# Reading a nanobody interface on ribosomal protein uS19

A phenylalanine set among lysines near the N terminus gave this site its character: a hydrophobic ring in charged surroundings. It belonged to the target, the archaeal small ribosomal subunit protein uS19. The binder was a 125-residue nanobody, whose three variable loops are called CDR1, CDR2 and CDR3.

Target sequence: MMKDKVFKFRGKTMEELTKMTNEEFALLLNSRKRRSLLRLNRHDSKKILEKVDSGKSKLRTHSRTTVITPKLVGKTIEVYNGQKFIPVKITEEMLGYYLGEFSQTRRIASHKGIGVGATKSSKNQGKK

Starting nanobody: DVQLVESGGGLVQPGGSLRLSCAASGRTSDIGLMGWFRQAPGKAREFVVAIFPFGGTYDAVSLEGRFTISRDNAKNTVYLQINSLRPEDTAVYYCASRRPGGPPGRIRSFEPDYWGQGTLVTVSS

Residues were numbered sequentially along each chain, without an antibody numbering scheme. All structures and binding effects were computed, and none was tested by experiment. Each mutant was made from the best design so far, the working design, and compared with it.

## CDR3 and CDR1

For P100L, in the binder's CDR3, the computed binding was essentially unaltered. Neither the proline version nor the leucine version could be placed reliably on the target, so there were no dependable contacts to compare. The starting nanobody remained the working design.

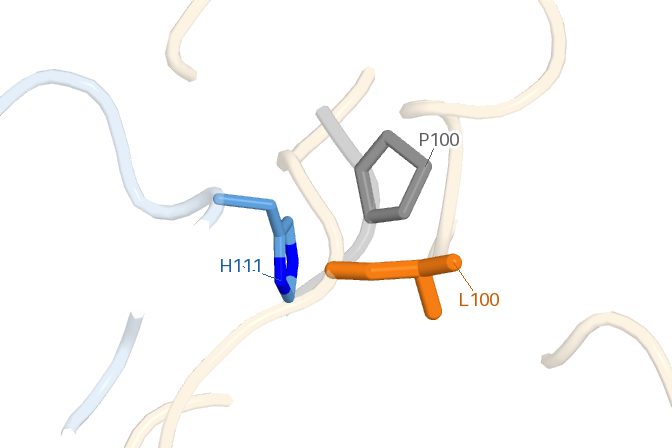
P100L is shown with target H111, with the old side chain in gray, the new one in orange and the target in blue. In every panel, a dashed line is a polar contact in that particular model; the text goes by what most predictions agree on, which may be fewer bonds.

The G32D mutant, changed in CDR1, was predicted to bind far more strongly. With glycine the nanobody had no reliable placement; with aspartate it had one, although D32 only grazed target Y97. So faint a contact did not explain the gain. Replacing a flexible glycine may have helped the loop settle into a suitable shape. G32D was carried forward.

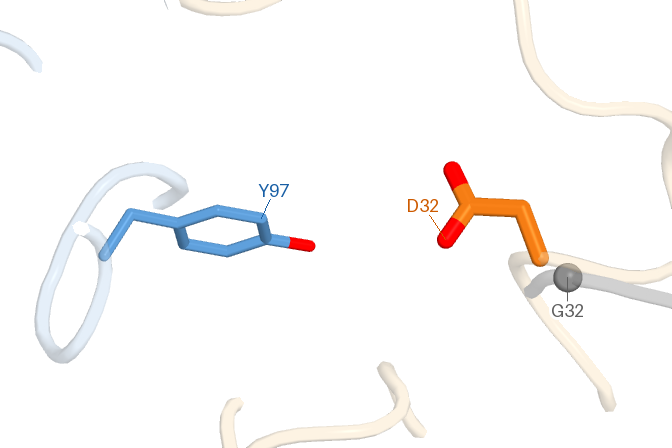
G32D is shown beside target Y97.

## CDR2 against target F7, E93 and Y97

Y58L, in CDR2, made the nanobody bind worse in the prediction. The tyrosine had rested against target K5, F7 and E93 and hydrogen-bonded to E93. Leucine, shorter and without a hydroxyl, kept only F7, and the backbone hydrogen bond between binder G55 and target R10 also disappeared. New packing of binder F52 on target F7 and binder F54 on target F9 apparently could not compensate. Y58 stayed.

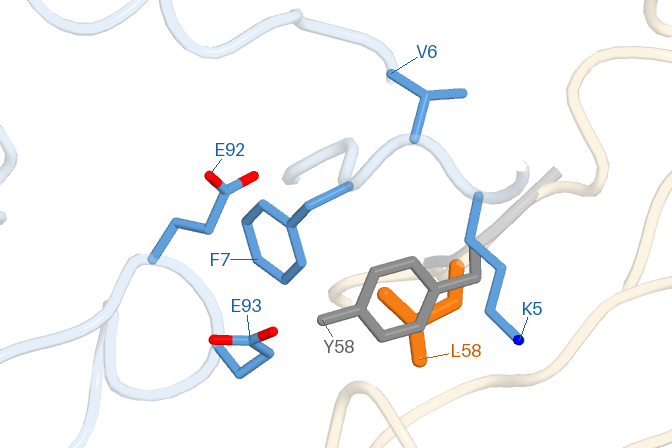
Y58L is shown among target K5, V6, F7, E92 and E93.

The effect of F54M, also in CDR2, was to strengthen predicted binding. Like the phenylalanine, methionine lay against target Y97 and hydrogen-bonded through its backbone to target R10. It also reached target G96, while binder Y58 gained contact with target E92. A flexible, unbranched chain may have followed this target loop more closely than a rigid ring could. F54M joined the working design.

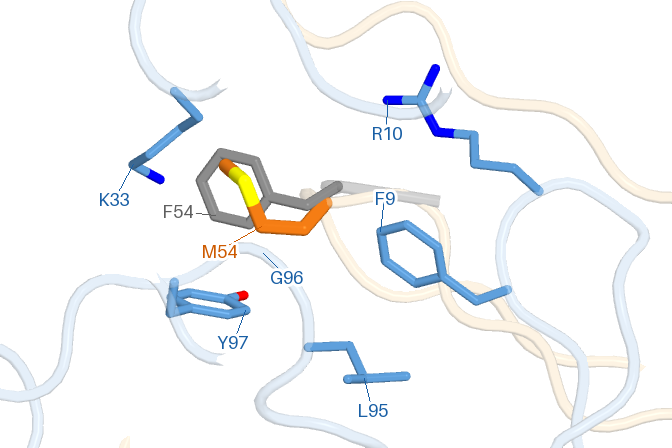
F54M is shown with target F9, R10, K33, L95, G96 and Y97.

As for nearby F52L, the mutant was predicted to bind more tightly. Both side chains leaned on target E93, but the nanobody shifted and its Y58 lost contact with target E92. The contacts offered no clear reason for the improvement, though the smaller leucine may have let CDR2 sit more comfortably. The working design now held G32D+F52L+F54M.

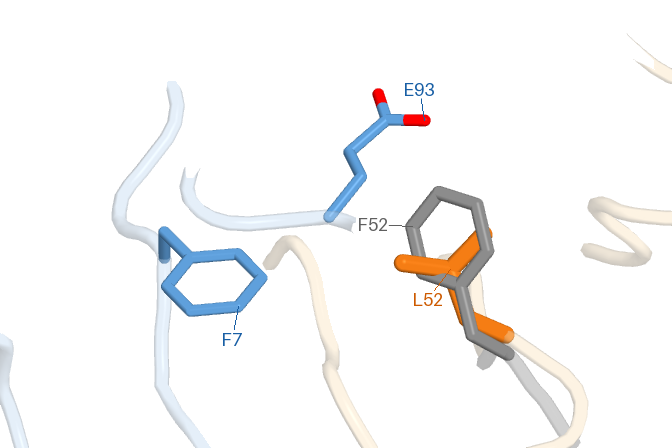
F52L is shown next to target F7 and E93.

## Binder G56 at the target strand, and P104 in CDR3

Introduced into CDR2, G56Y gave a predicted affinity that was severely compromised. Glycine had only brushed the target strand at F7, K8 and F9. With tyrosine the nanobody docked differently, and the new side chain lay against target F102 and hydrogen-bonded to its backbone. The ring probably did not fit the original arrangement, so its contacts came at the expense of that arrangement. G56 was retained.

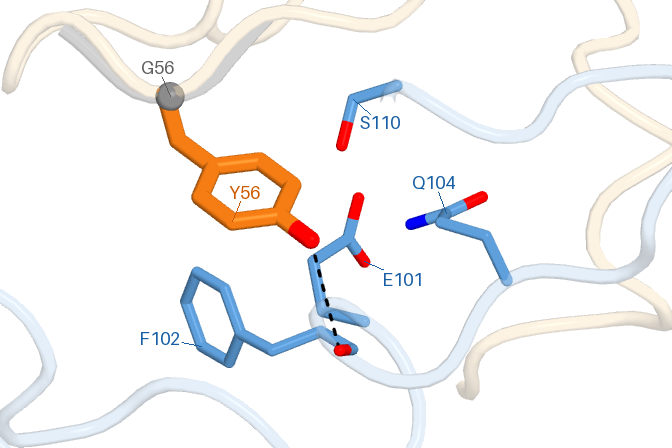
G56Y is shown with target E101, F102, Q104 and S110, with the old binder laid onto the new pose.

For G56Q, the computed binding was weaker. Where glycine had made scant contact, glutamine pressed against target F7, F9 and E93 and hydrogen-bonded to the backbones of target E93 and L95. The nanobody shifted, and its R106 gained a backbone hydrogen bond to target E93. These additions may have been outweighed by strain in the loop or by the cost of removing water from a polar amide. The change was dropped.

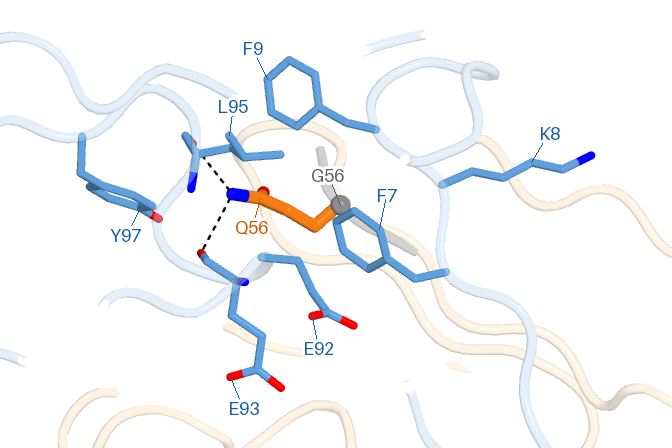
G56Q is shown among target F7, K8, F9, E93 and L95.

The P104L mutant, changed in CDR3, was predicted to bind about as strongly as the working design. Proline had skimmed target P87; after a shift in pose, leucine skimmed target M94 and F102. Trading one marginal contact for another seemed to matter little, and P104 stayed.

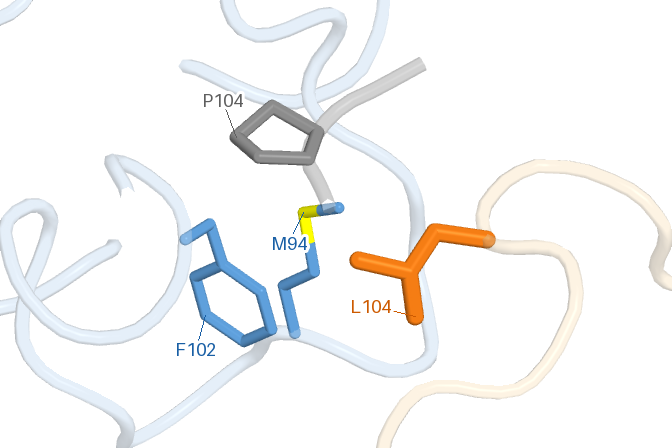
P104L is shown with target M94 and F102, with the old binder superimposed on the new pose.

Back in CDR2, G56L made the modelled binding far worse. Glycine's light touch on target F7, K8 and F9 gave way to a complex with no dependable placement. Together with the tyrosine result, this suggested that hydrophobic bulk was poorly tolerated here, despite the neighboring target phenylalanines. The working design kept its glycine.

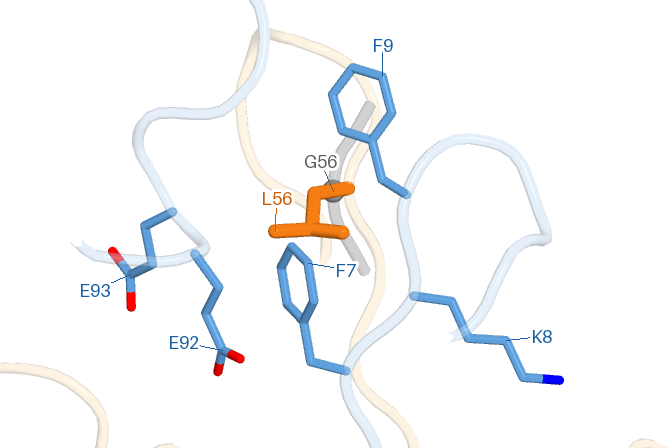
G56L is shown with target F7, K8, F9, E92 and E93, with the mutant laid onto the earlier design's pose.

## CDR2 positions 54 and 58

The effect of M54F, which restored the original residue with L52 now present, was to weaken predicted binding. Phenylalanine still met target Y97 but lost methionine's contact with target G96 and the backbone hydrogen bond to target R10. That bond had been compatible with F54 when the binder carried F52, so reaching G96 was the more consistent advantage of methionine across the two comparisons. M54 remained.

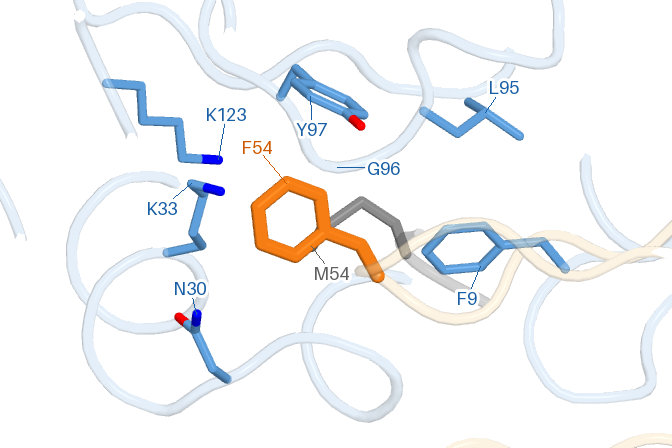
M54F is shown with target F9, N30, K33, L95, G96 and Y97.

At the same position, M54W gave a sharply reduced predicted affinity. Tryptophan likewise kept target Y97 while losing target G96 and the bond to R10, and the nanobody shifted as well. Methionine thus led both aromatic residues, with the larger ring system faring worst, which suggested limited room for rigid bulk. The change was not kept.

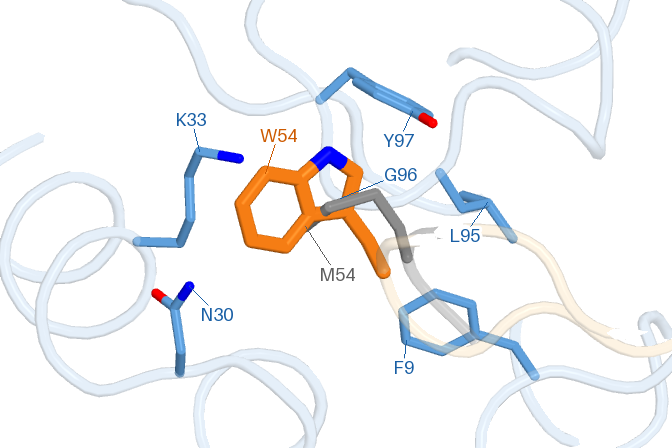
M54W is shown among target F9, N30, K33, L95, G96 and Y97.

For Y58D, the computed binding was much weaker. Aspartate still touched target K5 and F7, but in place of tyrosine's packing and hydrogen bond with target E93, it put a negative charge near that glutamate. The pose shifted, binder P104 met target M94, and the salt bridge between binder R98 and target E93 broke. Charge repulsion and the lost bridge plausibly explained why aspartate fared worse than leucine had earlier. Y58 was retained.

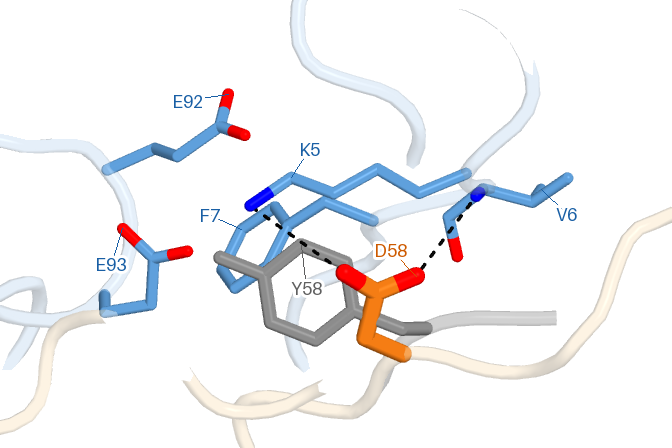
Y58D is shown with target K5, V6, F7, E92 and E93.

## Along the target's N-terminal strand

The F110Y mutant, changed in CDR3, was expected to bind about as well as the working design. Phenylalanine had made no consistent target contact, whereas tyrosine reached target K5 and, with a shift in pose, binder P104 settled against target F102. The added contacts brought no evident benefit, and F110 stayed.

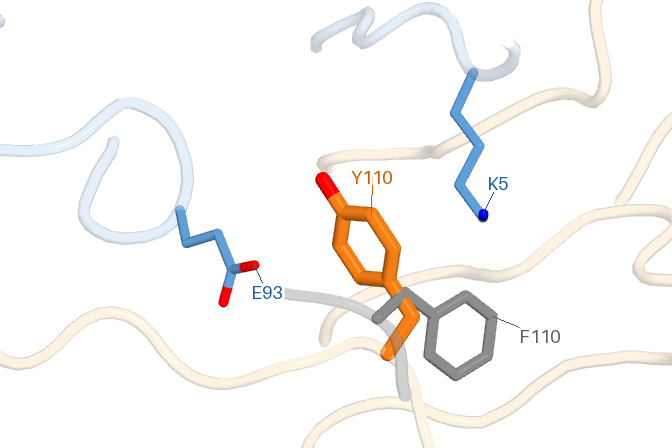
F110Y is shown near target K5 and E93.

D59Q, in CDR2, made no appreciable difference to predicted binding. Although the pose shifted, both residues formed the same backbone-to-backbone hydrogen bond with target V6. A contact made by the main chain can survive a change of side chain, which probably accounted for the tolerance. D59 remained in the working design.

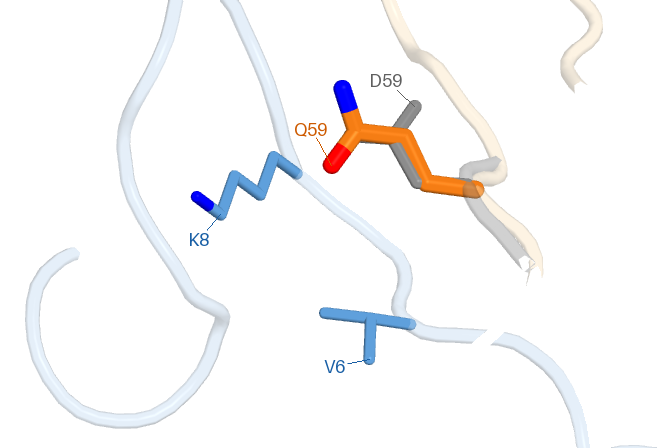
D59Q is shown with target V6 and K8, with the old binder overlaid on the new pose.

Introduced into CDR2, G56D gave a predicted affinity that was roughly conserved. Going beyond glycine's glancing contacts, aspartate lay against target F7 and F9, hydrogen-bonded to the backbone of target R10 and formed a salt bridge with its side chain. The pose shifted, bringing binder P104 against target Y97. In exchange, binder L52 lost target E93, and binder M54 lost target G96 and its backbone bond to R10. The salt bridge may have offset the cost of a side chain here, as tyrosine, glutamine and leucine could not. The change was not carried forward.

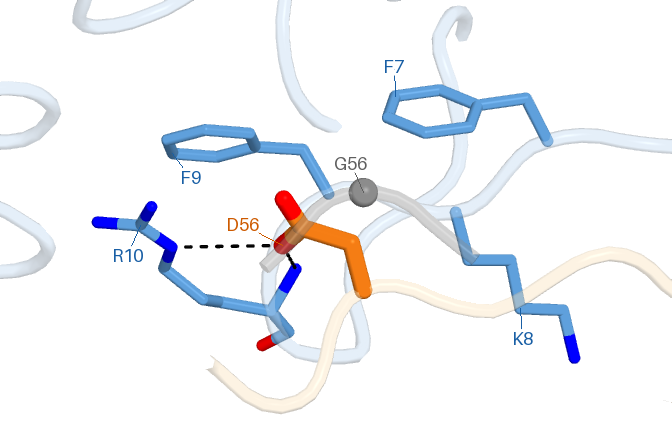
G56D is shown alongside target F7, K8, F9 and R10.

## The interface as a whole

The best design overall was G32D+F52L+F54M. It was predicted to bind far better than the starting nanobody, and its interface was modelled with moderate confidence.

Final nanobody: DVQLVESGGGLVQPGGSLRLSCAASGRTSDIDLMGWFRQAPGKAREFVVAILPMGGTYDAVSLEGRFTISRDNAKNTVYLQINSLRPEDTAVYYCASRRPGGPPGRIRSFEPDYWGQGTLVTVSS

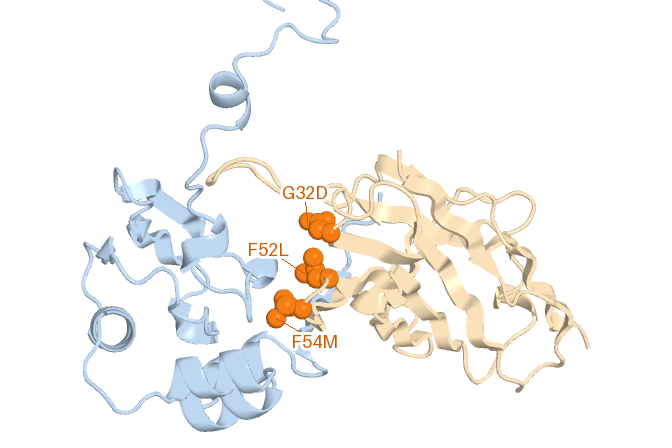
The final complex is shown with the target in pale blue, the binder in pale orange and the side chains of G32D+F52L+F54M as orange spheres.

The predictions favored a binder that ran its backbone along the target's N-terminal segment, pairing binder G55, T57, D59 and V61 with target R10, K8, V6 and D4, respectively. The nanobody's framework residues F47 and V61 also rested on target K5. Target E93 was a focus for side chains, receiving packing from binder L52, a hydrogen bond from Y58 and a salt bridge from R98. The roles of binder F47, G55, T57, V61 and R98 rested on the model alone, since none was changed.

On the binder, the predictions favored tyrosine at 58, with a ring for target K5 and F7 and a hydroxyl for E93. They preferred flexible methionine at 54 against target G96 and Y97, leucine over phenylalanine at 52, and aspartate over glycine at 32, the last two for unclear reasons. At 56 they favored glycine, matched only by an aspartate that paired with target R10. They argued against aromatic rings at 54, against tyrosine, leucine or glutamine at 56, and against a shorter side chain at 58, above all one that brought negative charge close to target E93.